Side-chain replacements in an antibody Fv directed at a DUF2093 protein

The target is a DUF2093 domain-containing protein from Hyphomicrobiales: MNRFEGPGAKEARIRYLDGDFQVASPGSFVRCAVTGESIPLDELKYWSVARQEAYVSATVSLAREIESNPAMRKR

The starting Fv pairs heavy-chain (HC) and light-chain (LC) variable domains: VH: EVQLVESGGGLVQPGGSLRLSCAASGFTSDIYWMHWVRQAPGKGLEWVAKIRADDSNTYYADSVKGRFTISADTSKNTAYLQMNSLRAEDTAVYYCSRFGEYYDYLAFAYWGQGTLVTVSS VL: DIQMTQSPSSLSASVGDRVTITCRASQDISDTLAWYQQKPGKAPKLLIYSTDNLESGVPSRFSGSRSGTDFTLTISSLQPEDFATYYCQQGNTFRRITFGQGTKVEIK

At the site, the LC loops meet a target strand, D20 to A24, and nearby P26. The HC loops cover the glycine-rich stretch around P7 and the segment L41 to K45, which includes a short acidic helix. Binder residues are marked HC or LC and numbered sequentially along each chain; unmarked residues are the target's. All structures and binding effects described here are computed, and none is measured.

1. The first design replaces Y with L at HC positions 32 and 103, and N with K at LC position 92. Predicted affinity falls. At the start, HC Y32 grazes D42, HC Y103 rests on P7 and G8, and LC N92 hydrogen-bonds to the V23 backbone. Losing the ring or the short amide may matter, but the variant cannot be placed reliably. The starting Fv remains the working design.

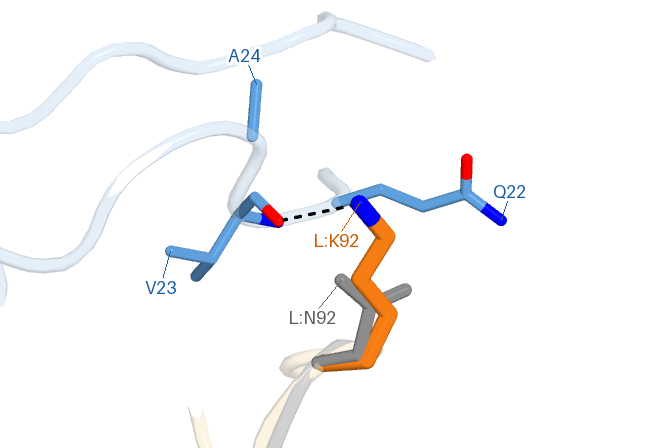
N to K at LC position 92, with the old side chain gray, the new one orange and target Q22, V23 and A24 blue. Each close-up shows one of several predicted models, with close polar atoms joined by dashes; a bond that most other predictions lack is treated as absent in the text.

2. The replacements T to I at HC position 28, R to P at HC position 52 and T to G at LC position 32 are predicted to compromise affinity severely. HC R52 hydrogen-bonds to the backbone of D42 and L44, and LC T32 lies against V23. Proline donates no hydrogen bond and glycine offers little surface, so both contacts are plausibly lost.

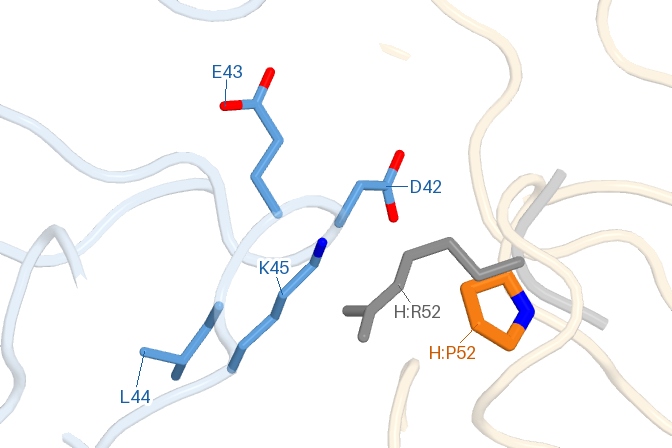
R to P at HC position 52, overlaid on the earlier pose beside target D42 to K45.

3. With D to A at HC position 55, Y to S at HC position 59 and Y to D at HC position 103, modelled binding deteriorates sharply relative to the working design. Alanine cannot keep the salt bridge from HC D55 to K45, and aspartate brings charge where a ring covers P7 and G8. No dependable structure separates these explanations.

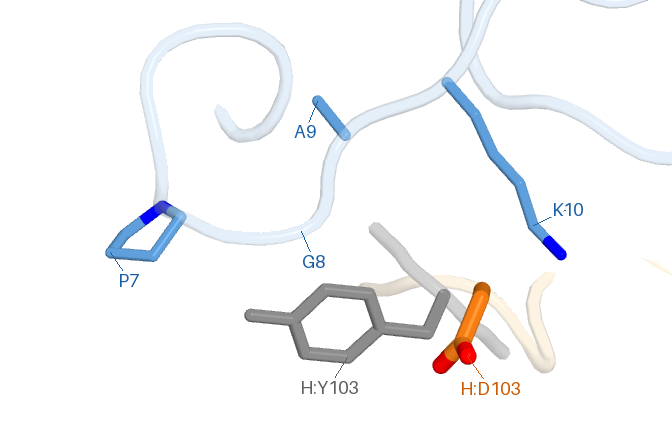
Y to D at HC position 103, near target P7 to K10.

4. According to the structural model, Y to H at HC position 103 with Y to F at HC position 105 decreases binding. HC Y105 sits against S28, L41 and D42, hydrogen-bonding to both backbone and side chain of D42. Phenylalanine lacks the hydroxyl, a possible cost, although the new pose is uncertain and the histidine may contribute.

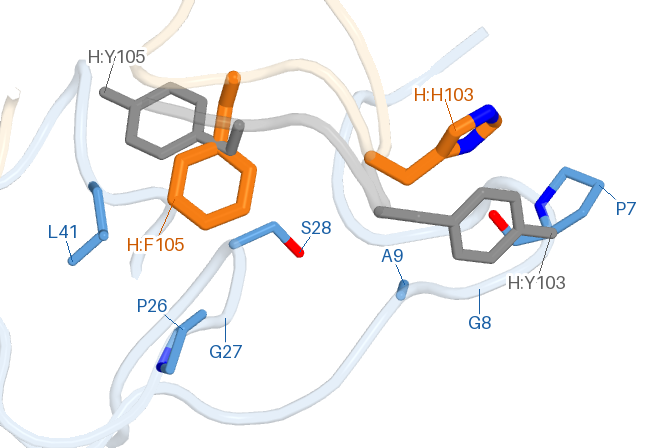
Y to H at HC position 103 and Y to F at HC position 105, with target P7, G8, S28 and L41.

5. Combining Y to W at HC position 103 with F to W at LC position 94 is expected to give a much worse binder. LC F94 rests on F21 while its backbone bonds to D20 and F21. A bulkier ring could disturb this strand pairing, but neither tryptophan is tested alone.

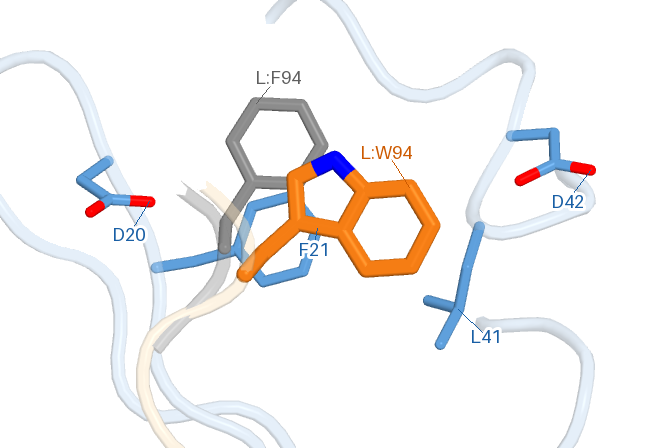
F to W at LC position 94, near target D20, F21, L41 and D42.

6. For Y to I at HC position 105, Q to D at LC position 27 and F to H at LC position 94, predicted affinity drops steeply. Isoleucine has no hydroxyl to offer D42, and histidine is a more polar partner for F21. LC Q27 only brushes Q22, making the aromatic replacements the likelier causes.

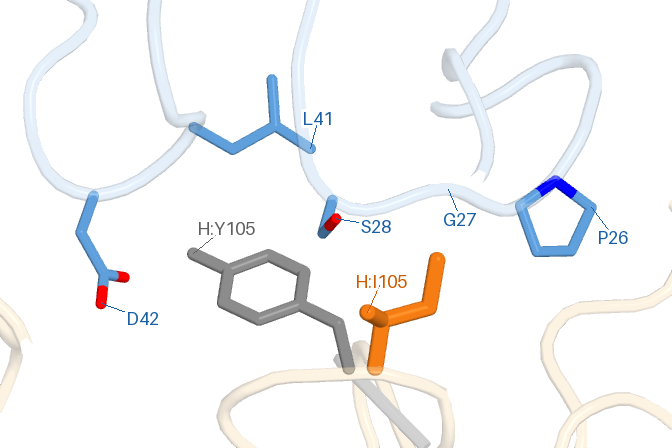
Y to I at HC position 105, overlaid on the earlier pose near target S28, L41 and D42.

7. The replacements Y to D at HC position 102 and R to H at LC position 95 boost predicted affinity. HC Y102 lies on R3, F4 and G6, whereas the aspartate merely skims N2 and R3. LC H95 preserves the contacts with D20. The pose shifts, bringing LC F94 onto L41 but costing HC R52 its contacts with L44 and K45, and HC D54 its salt bridge to K45. These contacts do not readily explain the gain. Both replacements enter the working design.

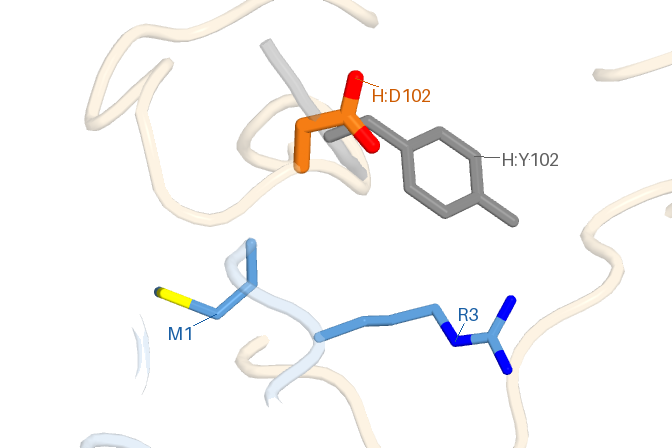
Y to D at HC position 102 near target M1 and R3, with the old binder overlaid on the new pose.

8. With S to D at HC position 29, T to G at LC position 93 and F to D at LC position 94, computed binding deteriorates greatly. LC T93 rests on Q22, and LC F94 on F21 and L41. Glycine may loosen the loop, while aspartate would press a charge against hydrophobic side chains.

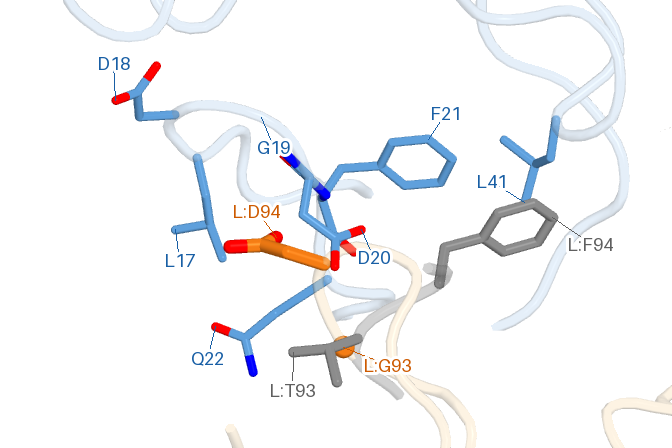
T to G at LC position 93 and F to D at LC position 94, overlaid on the earlier pose near target F21, Q22 and L41.

9. In the model, F to I at HC position 99 with N to H at LC position 92 strongly decreases binding. LC N92 hydrogen-bonds to Q22 and the V23 backbone, an arrangement that histidine may not fit. HC F99 makes no lasting target contact but could support its own loop.

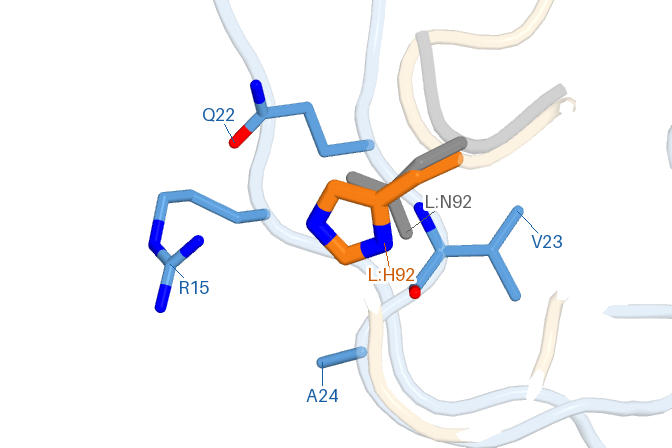
N to H at LC position 92, beside target R15, Q22, V23 and A24.

10. A design carrying D to N at HC position 55, Y to S at HC position 59 and Y to F at HC position 105 is predicted to be a far worse binder. Asparagine removes the charge that pairs with K45. In the current pose HC Y59 only grazes G19 and HC Y105 has no stable contact, so the salt bridge is the most visible loss, though not a demonstrated cause.

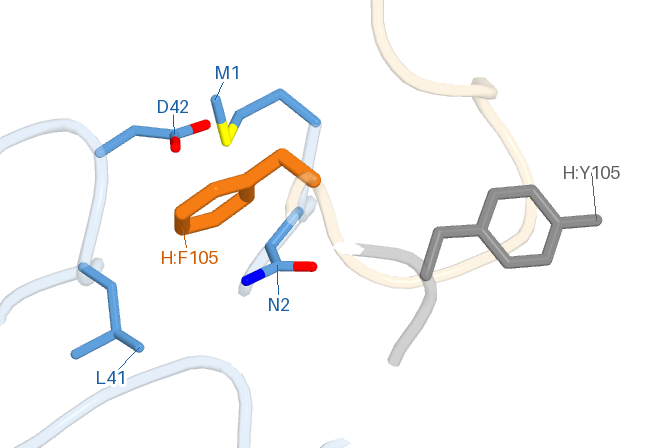
Y to F at HC position 105, overlaid on the earlier pose with target M1, N2, L41 and D42.

11. For S to I at HC position 29 and Y to A at HC position 103, predicted affinity rises. HC Y103 by now only brushes R3, G8 and A9, and neither new residue holds a target contact. The pose moves, and HC R52 trades its bond to the D42 backbone for a salt bridge with E43. Removing an underused ring may permit this resettling. Both replacements are carried forward.

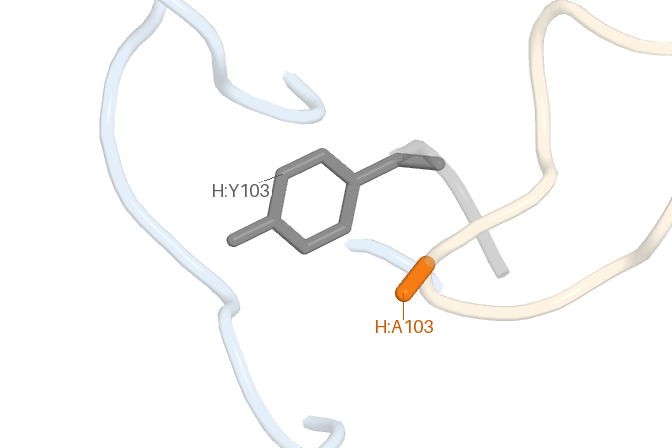
Y to A at HC position 103, with the old binder overlaid on the new pose and no target residue close enough to draw.

12. The replacements Y to Q at HC position 105 and T to N at LC position 93 are expected to compromise affinity heavily. Here HC Y105 hydrogen-bonds to the G27 backbone and LC T93 lies against Q22. The amides can form hydrogen bonds but may lack the necessary shape; no reliable pose emerges to check this.

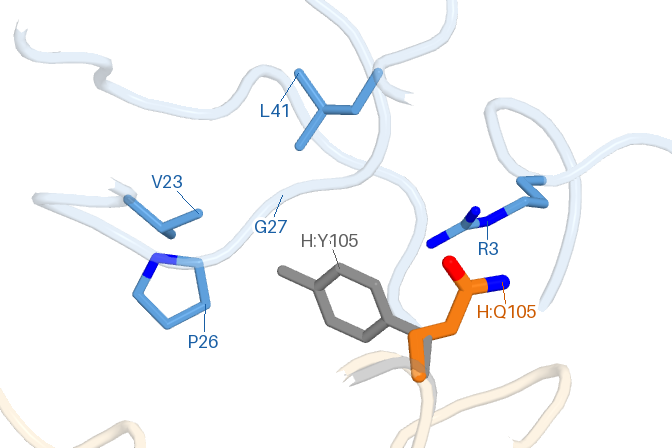
Y to Q at HC position 105, overlaid on the earlier pose near target P26, G27 and L41.

13. With the reversions I to S at HC position 29 and D to Y at HC position 102, plus S to N at LC position 30, modelled binding improves. Unlike the detached aspartate, HC Y102 settles on G6 and A9, and LC N30 firms up a marginal contact with A24. In the shifted pose, HC I31 meets E43, while HC R52 leaves E43 for the backbone of D42 and L44. The gain may be shared among the replacements, and all three join the working design.

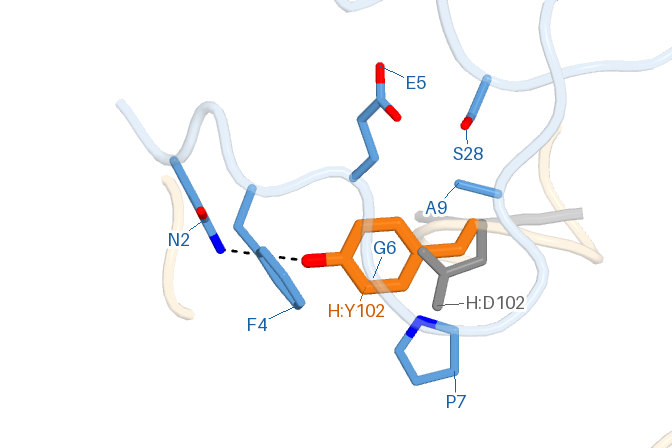
D to Y at HC position 102 near target G6, P7 and A9, with the old binder overlaid on the new pose.

14. According to the model, L to Y at HC position 106 with G to D at LC position 91 greatly decreases binding. HC L106 covers V23 and P26, and LC G91 lies just within reach of V23. A larger ring and a carboxylate probably crowd this nonpolar patch or bury a charge there.

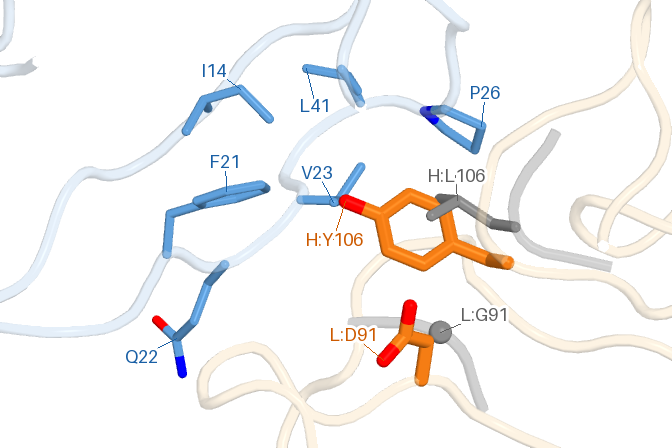
L to Y at HC position 106 and G to D at LC position 91, overlaid on the earlier pose near target F21, V23 and P26.

15. Pairing T to L at HC position 28 with Y to R at HC position 105 gives a much worse predicted binder. HC Y105 now rests on G27, S28, L41 and D42 and again hydrogen-bonds to D42; arginine keeps none of this. The pose shifts, and despite new contacts elsewhere, HC R52 and HC D54 lose their hold on K45. HC position 28 has no steady contact before or after, which suggests that the arginine is the main cost.

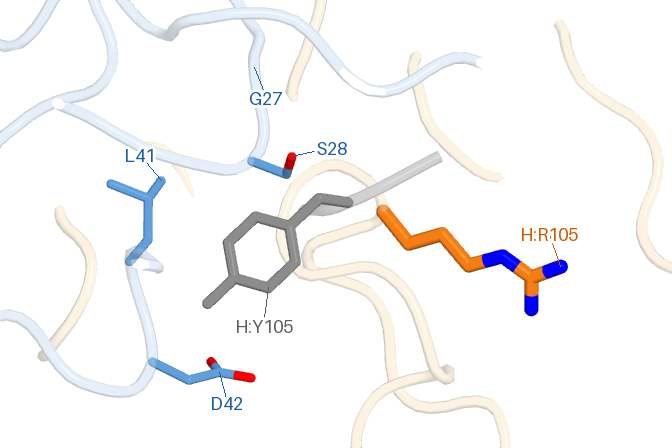
Y to R at HC position 105, with target G27, S28, L41 and D42.

16. For Y to G at HC position 102 and H to R at LC position 95, computed affinity falls sharply. Glycine removes the ring lying on G6 and A9 and may make the loop too flexible. Both arginine and histidine at LC position 95 engage D20 in earlier designs, so glycine is the more obvious suspect, although the pose is unresolved.

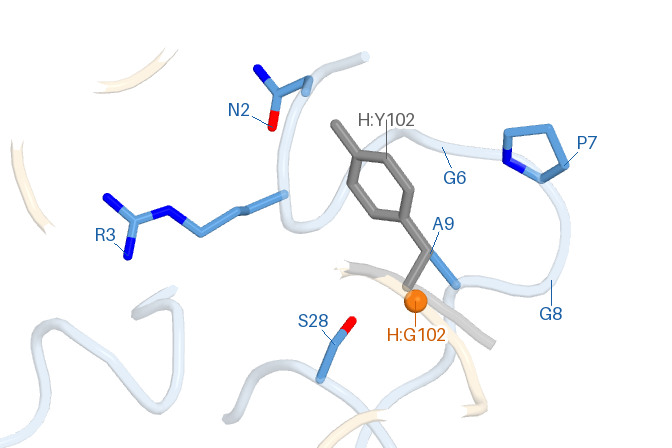
Y to G at HC position 102, beside target G6 to A9.

17. The replacements A to S at HC position 103 and G to I at LC position 91 boost predicted affinity. Serine touches G8 as alanine does, and isoleucine, like glycine, only skims V23. Nearby, LC N92 gains a hydrogen bond to Q22 while losing one to V23, and LC T93 bonds to D20 and meets F21. HC Y105 releases G27. The benefit may come indirectly, from better seating of the LC loop, and both replacements are kept.

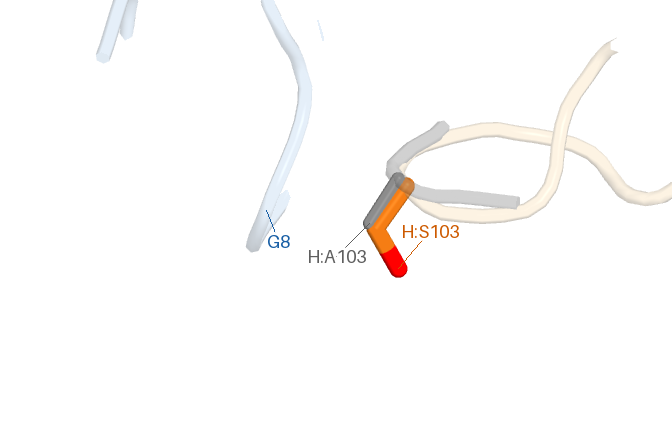
A to S at HC position 103, beside target G8.

Design 17 is the best overall and is predicted to bind far better than the start, with a confidently modelled interface. Its net replacements are Y to S at HC position 103, S to N at LC position 30, G to I at LC position 91 and R to H at LC position 95.

Its sequence is: VH: EVQLVESGGGLVQPGGSLRLSCAASGFTSDIYWMHWVRQAPGKGLEWVAKIRADDSNTYYADSVKGRFTISADTSKNTAYLQMNSLRAEDTAVYYCSRFGEYSDYLAFAYWGQGTLVTVSS VL: DIQMTQSPSSLSASVGDRVTITCRASQDINDTLAWYQQKPGKAPKLLIYSTDNLESGVPSRFSGSRSGTDFTLTISSLQPEDFATYYCQQINTFHRITFGQGTKVEIK

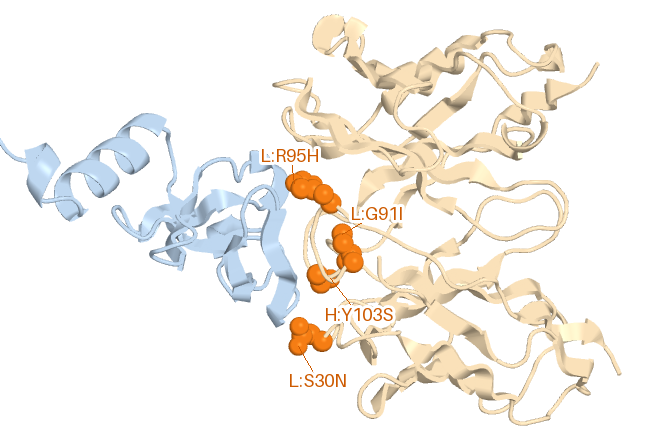
The final complex, with the target pale blue, the binder pale orange and side chains that differ from the start as orange spheres.

The predictions favor a binder whose LC residues 92 to 95 pair with the target strand from D20 to V23. This calls for small polar side chains at LC N92 and LC T93, phenylalanine at LC position 94 against F21, and LC H95 beside D20. LC T32 and HC L106 supply modestly sized cover for the nonpolar patch at V23 and P26.

Around the helix, they favor tyrosine at HC position 105 for packing and hydrogen bonding, arginine at HC position 52 for the backbone of D42 and L44, and an acidic partner for K45, which is HC D54 in the final design. The glycine-rich loop appears best served by a ring at HC position 102 beside a small residue at HC position 103.

Because every design combines replacements, these individual preferences remain inferences. With that limit, the predictions argue against replacing HC Y105 or LC residues 92 to 94, removing negative charge near K45, and placing new charge against F21 or V23.